Biochemist: The target is a DRBM domain-containing protein from Agaricomycetidae: MAVLQRKNRSDALSWNESTGGPGHAPIWTCKCKIEGEVKGVGTAAHKQDARNIAAEEALKALIDSGWS

The starting nanobody, numbered sequentially along its chain, is: QVQLVESGGALVQPGGSLRLSCAASGFSISLGLMRWYRQAPGKEREWVAGMMIVFSDKSYEDSVKGRFTISRDDARNTVYLQMNSLKPEDTAVYYCNVVSRGNYWGQGTQVTVSS

Co-folded model of the target and the binder:
């Protein structure tokens, strides 16, 4: 039961990652989606920086909503 | 009251392995964003690995992919960084960071990879 519950929680998370801006200086936009809804958005020159920003925003949204 | 304590840093030869631990006290890591950072002498602190704990969503900086693995032990309220195939360029102080209700940092643990 506990293992299945954790796998179900991991299935709730998905990502959308894209680049934009001038071709010589791409900017990454990462969106952290929980249960299909965007809960955090990050933009940065490096993808992992953008992902970190998005993850932090999504976490704050989870905490504010009482997710646990 | 709230602490993160890193441990496990050591001097190792190239190709060696280490496991770093980050033990949290005063709060639960279960709904948190866990991250490992490192800072080499004369360089800025850089992100190494992260995990959204509740989702088991792990990510790694490109230079450590396939060599480092982040994990956790909820019962011990602890996060780990398994470092394999270590290289001299991995030499740094490694810091644990947790974002939850607050933003918490540990004191760092020294990893030195040298012949």
């Amino acid at each position: 039961m506990a293992v299945l519950q954790r796998k179900n929680r991991s299935d709730a998370l998905s990502w959308n990652e894209s680049t934009g801006g001038p071709g010589h200086a791409p900017i990454w936009t990462c969106k952290c989606k929980i249960e299909g809804e965007v809960k955090g958005v990050g933009t940065a020159a490096h993808k992992q920086d953008a992902r970190n920003i998005a993850a932090e925003e999504a976490l704050k949204a989870l905490i504010d909503s009482g997710w646990s | 009251q709230v602490q993160l304590v890193e441990s496990g840093g050591a001097l190792v030869q190239p190709g060696g392995s280490l496991r770093l631990s980050c033990a949290a006290s005063g709060f639960s890591i279960s709904l948190g964003l866990m991250r490992w950072y490192r800072q080499a002498p004369g360089k800025e602190r850089e992100w190494v690995a992260g995990m959204m704990i509740v989702f088991s969503d792990k990510s790694y900086e490109d230079s450590v992919k396939g060599r480092f693995t982040i994990s956790r032990d909820d019962a011990r309220n602890t996060v780990y960084l398994q470092m394999n195939s270590l290289k001299p360029e991995d030499t740094a102080v490694y810091y644990c960071n947790v974002v939850s209700r607050g933003n918490y940092w540990g004191q760092g643990t020294q990893v030195t990879v040298s012949s």

Structural biologist: Every structure and binding outcome here is computed, not measured.

Biochemist: Do L31V in CDR1 and V99D in CDR3 weaken the predicted interaction?

Structural biologist: Yes, they weaken it, and no reliable pose emerges. Originally, L31 rests against target L59, I63 and W67, and V99 against target E56 and L59. Shortening the leucine or placing an acid near E56 could be responsible.

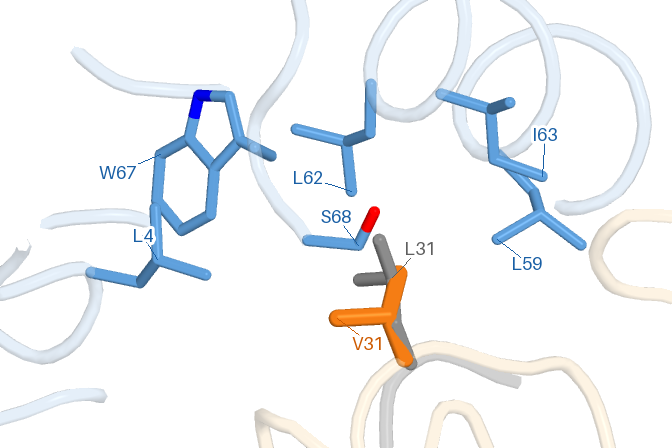
L31V beside target L59, I63 and W67, with the old side chain gray, the new one orange and target residues blue. The close-ups each come from a single predicted structure, whose polar contacts are dashed; the discussion ignores those that don't recur across predictions.

Biochemist: Does the variant with S30Q in CDR1 and S56D in CDR2 lose predicted affinity?

Structural biologist: No, it gains affinity and becomes the best design so far. The contacts don't explain why: neither new residue steadily touches the target, S56 only grazed target R6, and binder L31 loses target W67.

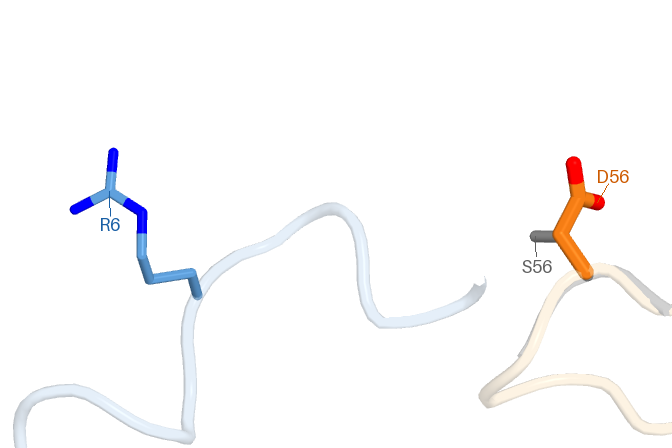
S56D with target R6.

Biochemist: Would G32S in CDR1 leave predicted binding unaffected?

Structural biologist: No, binding would rise, so the swap stays. Like glycine, serine only brushes target L59. However, binder L31 regains target W67, M52 reaches target L59, and V54 forms a backbone hydrogen bond with target R9. Being less flexible, serine may steady the loops.

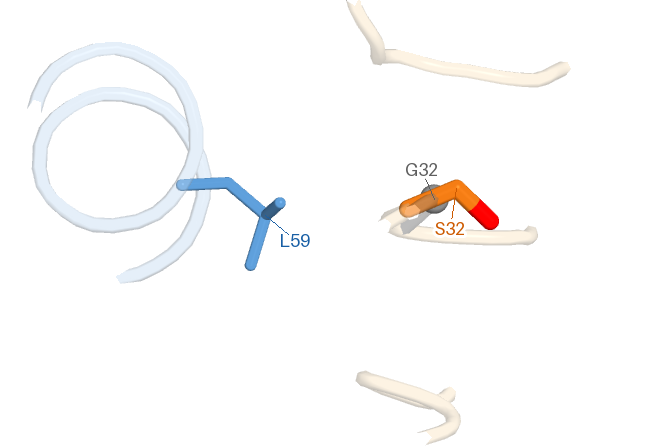
G32S with target L59.

Biochemist: Do F55W and S59H, both in CDR2, weaken the modelled interaction?

Structural biologist: Yes, they do. F55 nestles among target R9, L13, I34, L62 and W67; tryptophan keeps all but R9. H59 hydrogen-bonds to target R51, where serine only skimmed target Q48, but V54 loses its backbone bond. The larger ring may unsettle the loop.

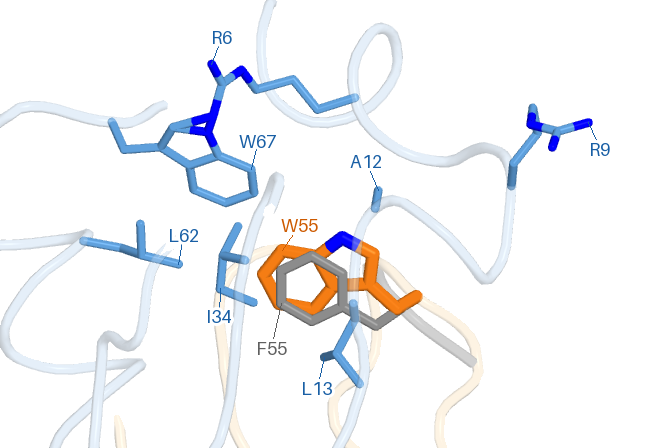
F55W among target L13, I34, L62 and W67.

Biochemist: Does the L31N variant lose predicted affinity?

Structural biologist: Yes, it does. Asparagine trades packing against target I63 and W67 for a hydrogen bond to target S68, apparently poor compensation for leaving a hydrophobic patch.

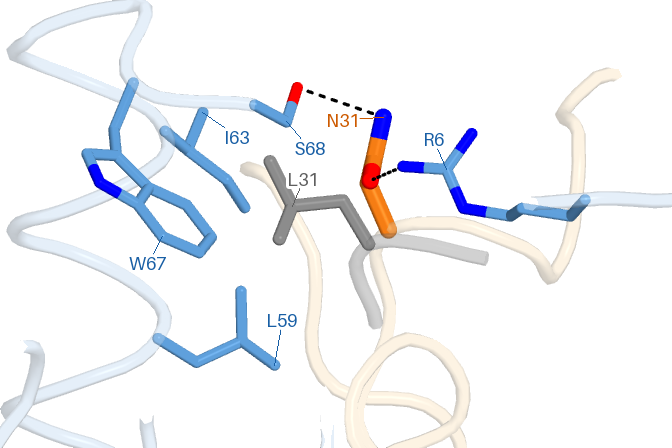
L31N near target I63, W67 and S68.

Biochemist: Would S32N with F55V leave predicted binding unaffected?

Structural biologist: No, it would drop sharply, with no dependable pose. Valine probably cannot fill the hydrophobic space F55 occupies, though asparagine might also crowd the spot beside target L59.

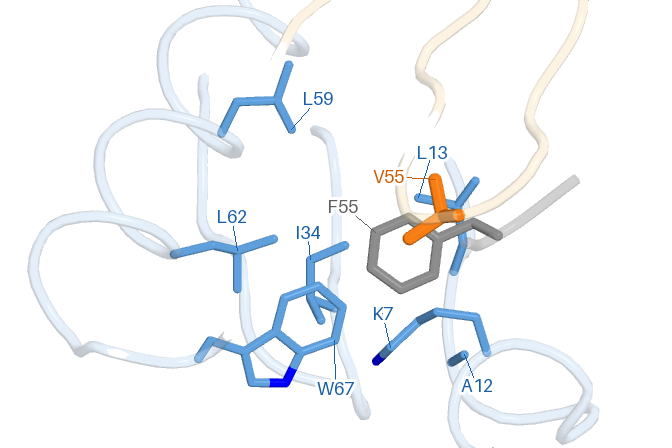
F55V with target L13, I34, L62 and W67.

Biochemist: Does L31E with N103H, in CDR3, weaken the computed interaction?

Structural biologist: Yes, it weakens. Glutamate keeps target W67 and hydrogen-bonds to target S68, but loses I63, again suggesting that a polar group suits this patch poorly. Binder position 103 only grazes target E56 either way.

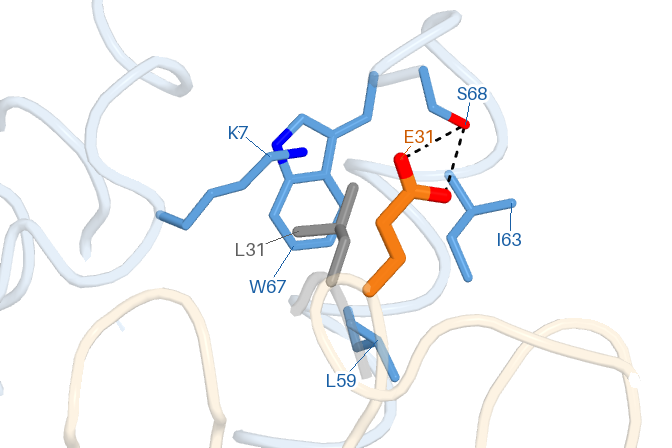
L31E near target I63, W67 and S68.

Biochemist: Does the variant with Q30Y and F55W lose predicted affinity?

Structural biologist: Yes, a great deal. Position 30 still has no steady partner, and tryptophan keeps phenylalanine's contacts, but binder M52 loses target L13, W15 and L59. The extra bulk may displace it, although neither swap is isolated.

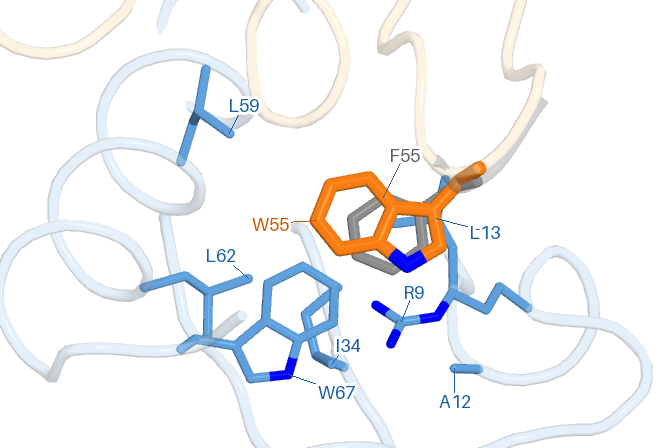
F55W among target R9, L13, I34, L62 and W67.

Biochemist: Would V54N and F55Q in CDR2 leave predicted binding unaffected?

Structural biologist: No, it would fall steeply, leaving no trustworthy pose. V54 lies against target R9, and F55 against mostly hydrophobic side chains. Amides probably replace that nonpolar packing badly.

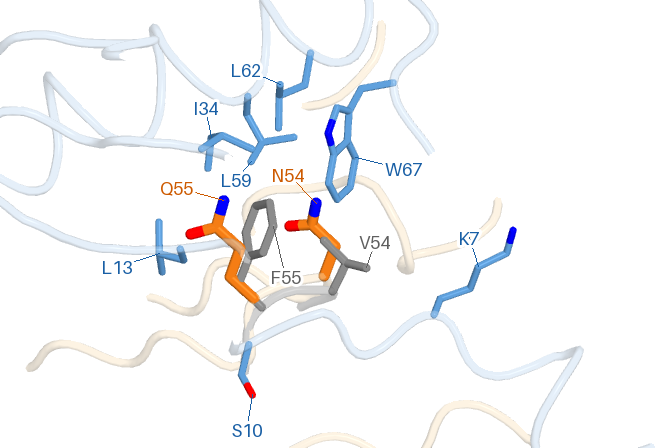
F55Q and V54N laid onto the earlier design's pose, near target L13, I34, L62 and W67.

Biochemist: Do L31V and S32N together weaken the predicted interaction?

Structural biologist: Yes, greatly. Valine touches target W67 and S68 but loses I63, while asparagine merely skims target L59 and I63. V54's backbone bond to target R9 also disappears, so the loops may have shifted.

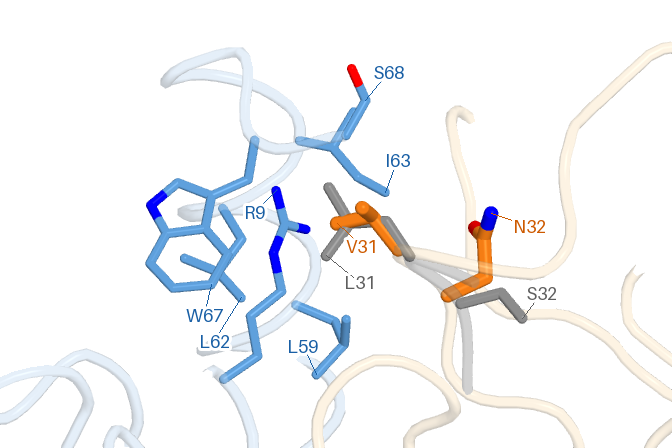
L31V and S32N with target L59, I63, W67 and S68.

Biochemist: Does the D57N variant, in CDR2, lose predicted affinity?

Structural biologist: Yes, affinity falls. Asparagine still touches target L13 but loses aspartate's salt bridge to target R51 and hydrogen bond to target W15. Since the shapes are similar, the negative charge probably matters.

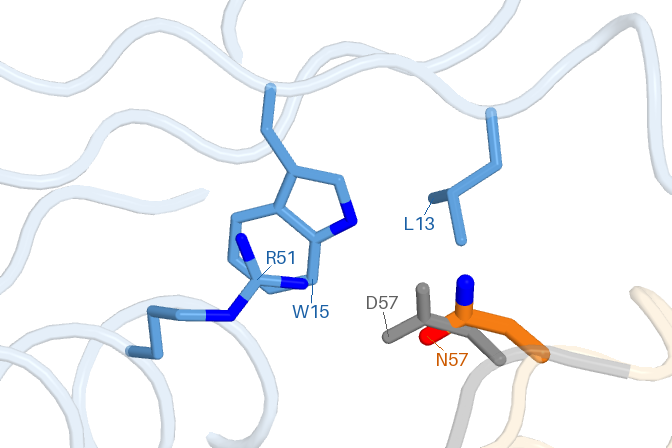
D57N with target L13, W15 and R51.

Biochemist: Would S32F and R35N in CDR1 leave predicted binding unaffected?

Structural biologist: No, it would drop substantially. R35's salt bridge to target E56 gives way to a faint contact with target N52, and phenylalanine, despite its size, only brushes target L59 and I63. Lost charge pairing is a plausible cause, but the swaps come together.

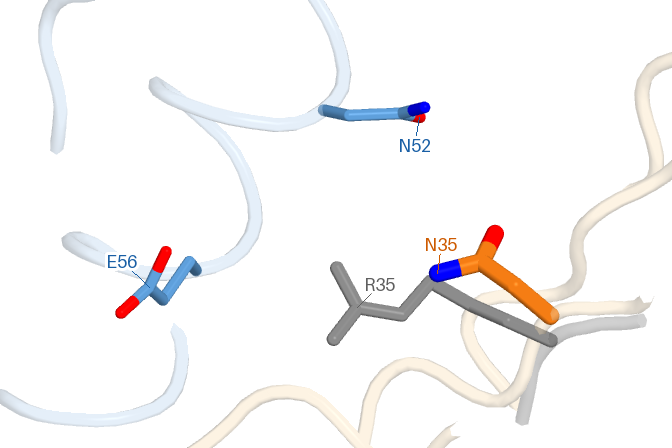
R35N with target N52 and E56.

Biochemist: Do L31T and L33I in CDR1 weaken the modelled interaction?

Structural biologist: Yes, they weaken it. Isoleucine keeps leucine's contacts with target A55 and E56 and adds L59. Threonine, however, leaves target I63 and W67 for S68, perhaps being too short and polar for that patch.

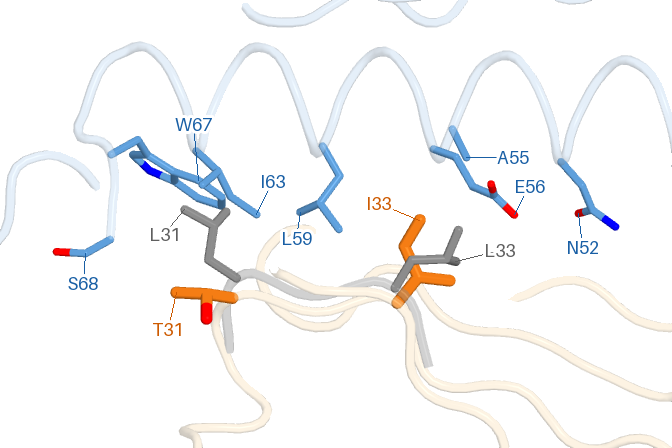
L33I and L31T with target A55, E56, L59, I63, W67 and S68.

Biochemist: Does the variant with I53V and V54Q in CDR2 lose predicted affinity?

Structural biologist: No, it gains affinity and is now the best design so far. Glutamine retains valine's packing and backbone bond with target R9 and adds a hydrogen bond to target W67. That may help, but I53V could contribute indirectly, even though neither residue at 53 steadily touches the target.

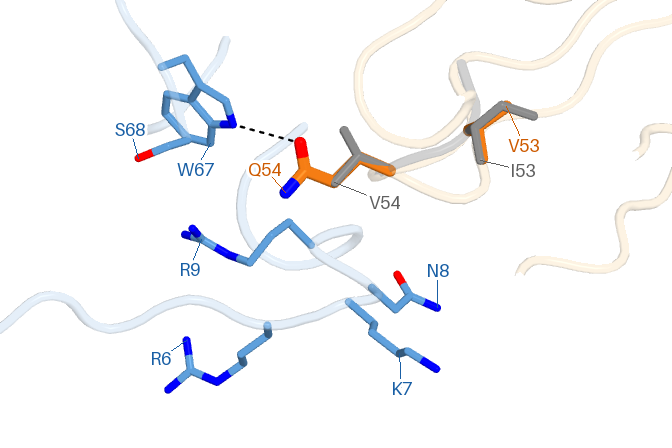
V54Q and I53V near target R6, R9 and W67.

Biochemist: Would M52I and F55Y in CDR2 leave predicted binding unaffected?

Structural biologist: No, it would fall sharply, and the pose becomes uncertain. M52 lies against target L13 and A55, where a branched side chain may fit badly. Tyrosine could also force a hydroxyl into F55's hydrophobic surroundings.

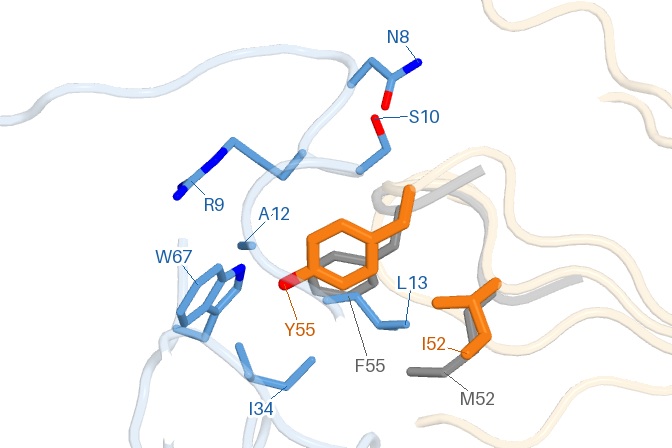
F55Y and M52I laid onto the earlier design's pose, near target R9, L13, I34 and W67.

Biochemist: Do L31M and Q54Y weaken the predicted interaction?

Structural biologist: Yes, it weakens. Methionine keeps target L59, I63 and W67 but loses L62. Tyrosine packs against target R9, W67 and S68 and hydrogen-bonds to the target's backbone at L4, but gives up glutamine's bonds to R9 and W67. The exchange seems unfavorable.

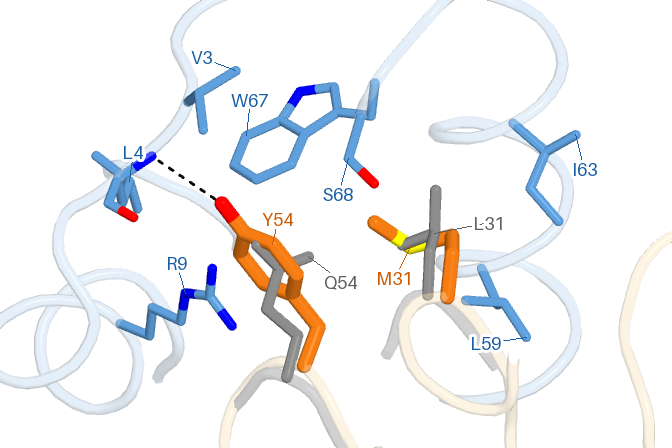
Q54Y and L31M with target L4, R9, L59, I63 and W67.

Biochemist: Does the variant with F55L and D57T lose predicted affinity?

Structural biologist: Yes, heavily, with no convincing pose. Leucine lacks phenylalanine's broad ring, and threonine lacks the charge that pairs D57 with target R51; either could matter.

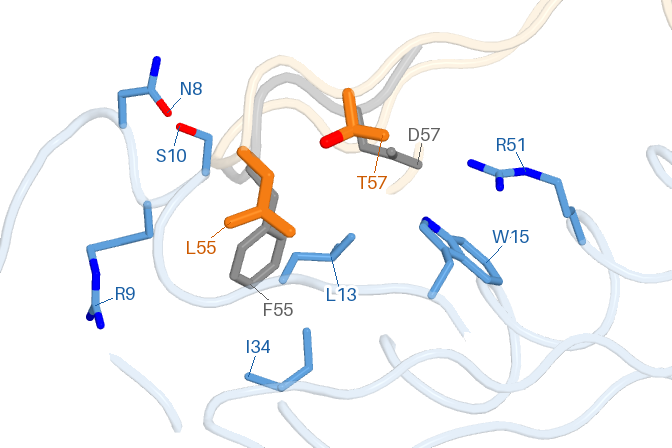
F55L and D57T laid onto the earlier design's pose, near target L13, W15, I34 and R51.

Biochemist: Which design is best overall?

Structural biologist: The one carrying S30Q, G32S, I53V, V54Q and S56D. It is predicted to bind far better than the start, with moderate confidence in its interface. Its sequence is: QVQLVESGGALVQPGGSLRLSCAASGFSIQLSLMRWYRQAPGKEREWVAGMMVQFDDKSYEDSVKGRFTISRDDARNTVYLQMNSLKPEDTAVYYCNVVSRGNYWGQGTQVTVSS

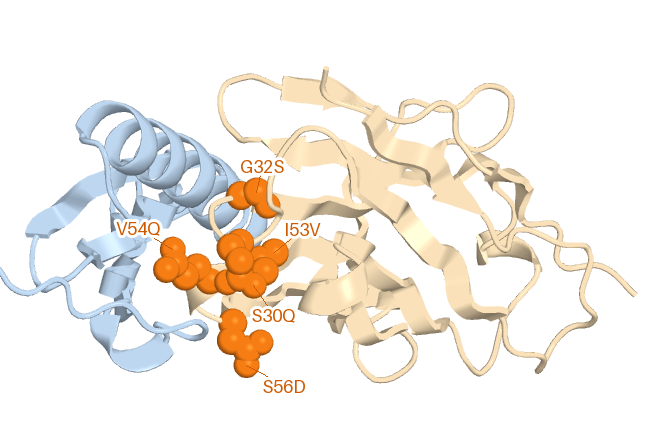
The final complex, with the target pale blue, the binder pale orange and side chains that differ from the start as orange spheres.

Biochemist: What does this target want from a binder?

Structural biologist: The predictions favor a hydrophobic center with matched charges nearby. Binder F55 sits among target R9, A12, L13, I34, L62 and W67, and binder L31 covers target L59, L62, I63 and W67. Acidic D57 pairs with target R51, and basic R35 with target E56. Binder L33, framework W47, M52, V99 and R101 supply further packing. The predictions also favor a small serine at 32, and a design whose Q54 hydrogen-bonds to target R9 and W67.

They disfavor trading L31's packing for a polar contact or neutralizing D57. Designs that replace F55, remove R35 or enlarge S32 also fare worse, although those swaps always come with another, so their individual costs remain uncertain.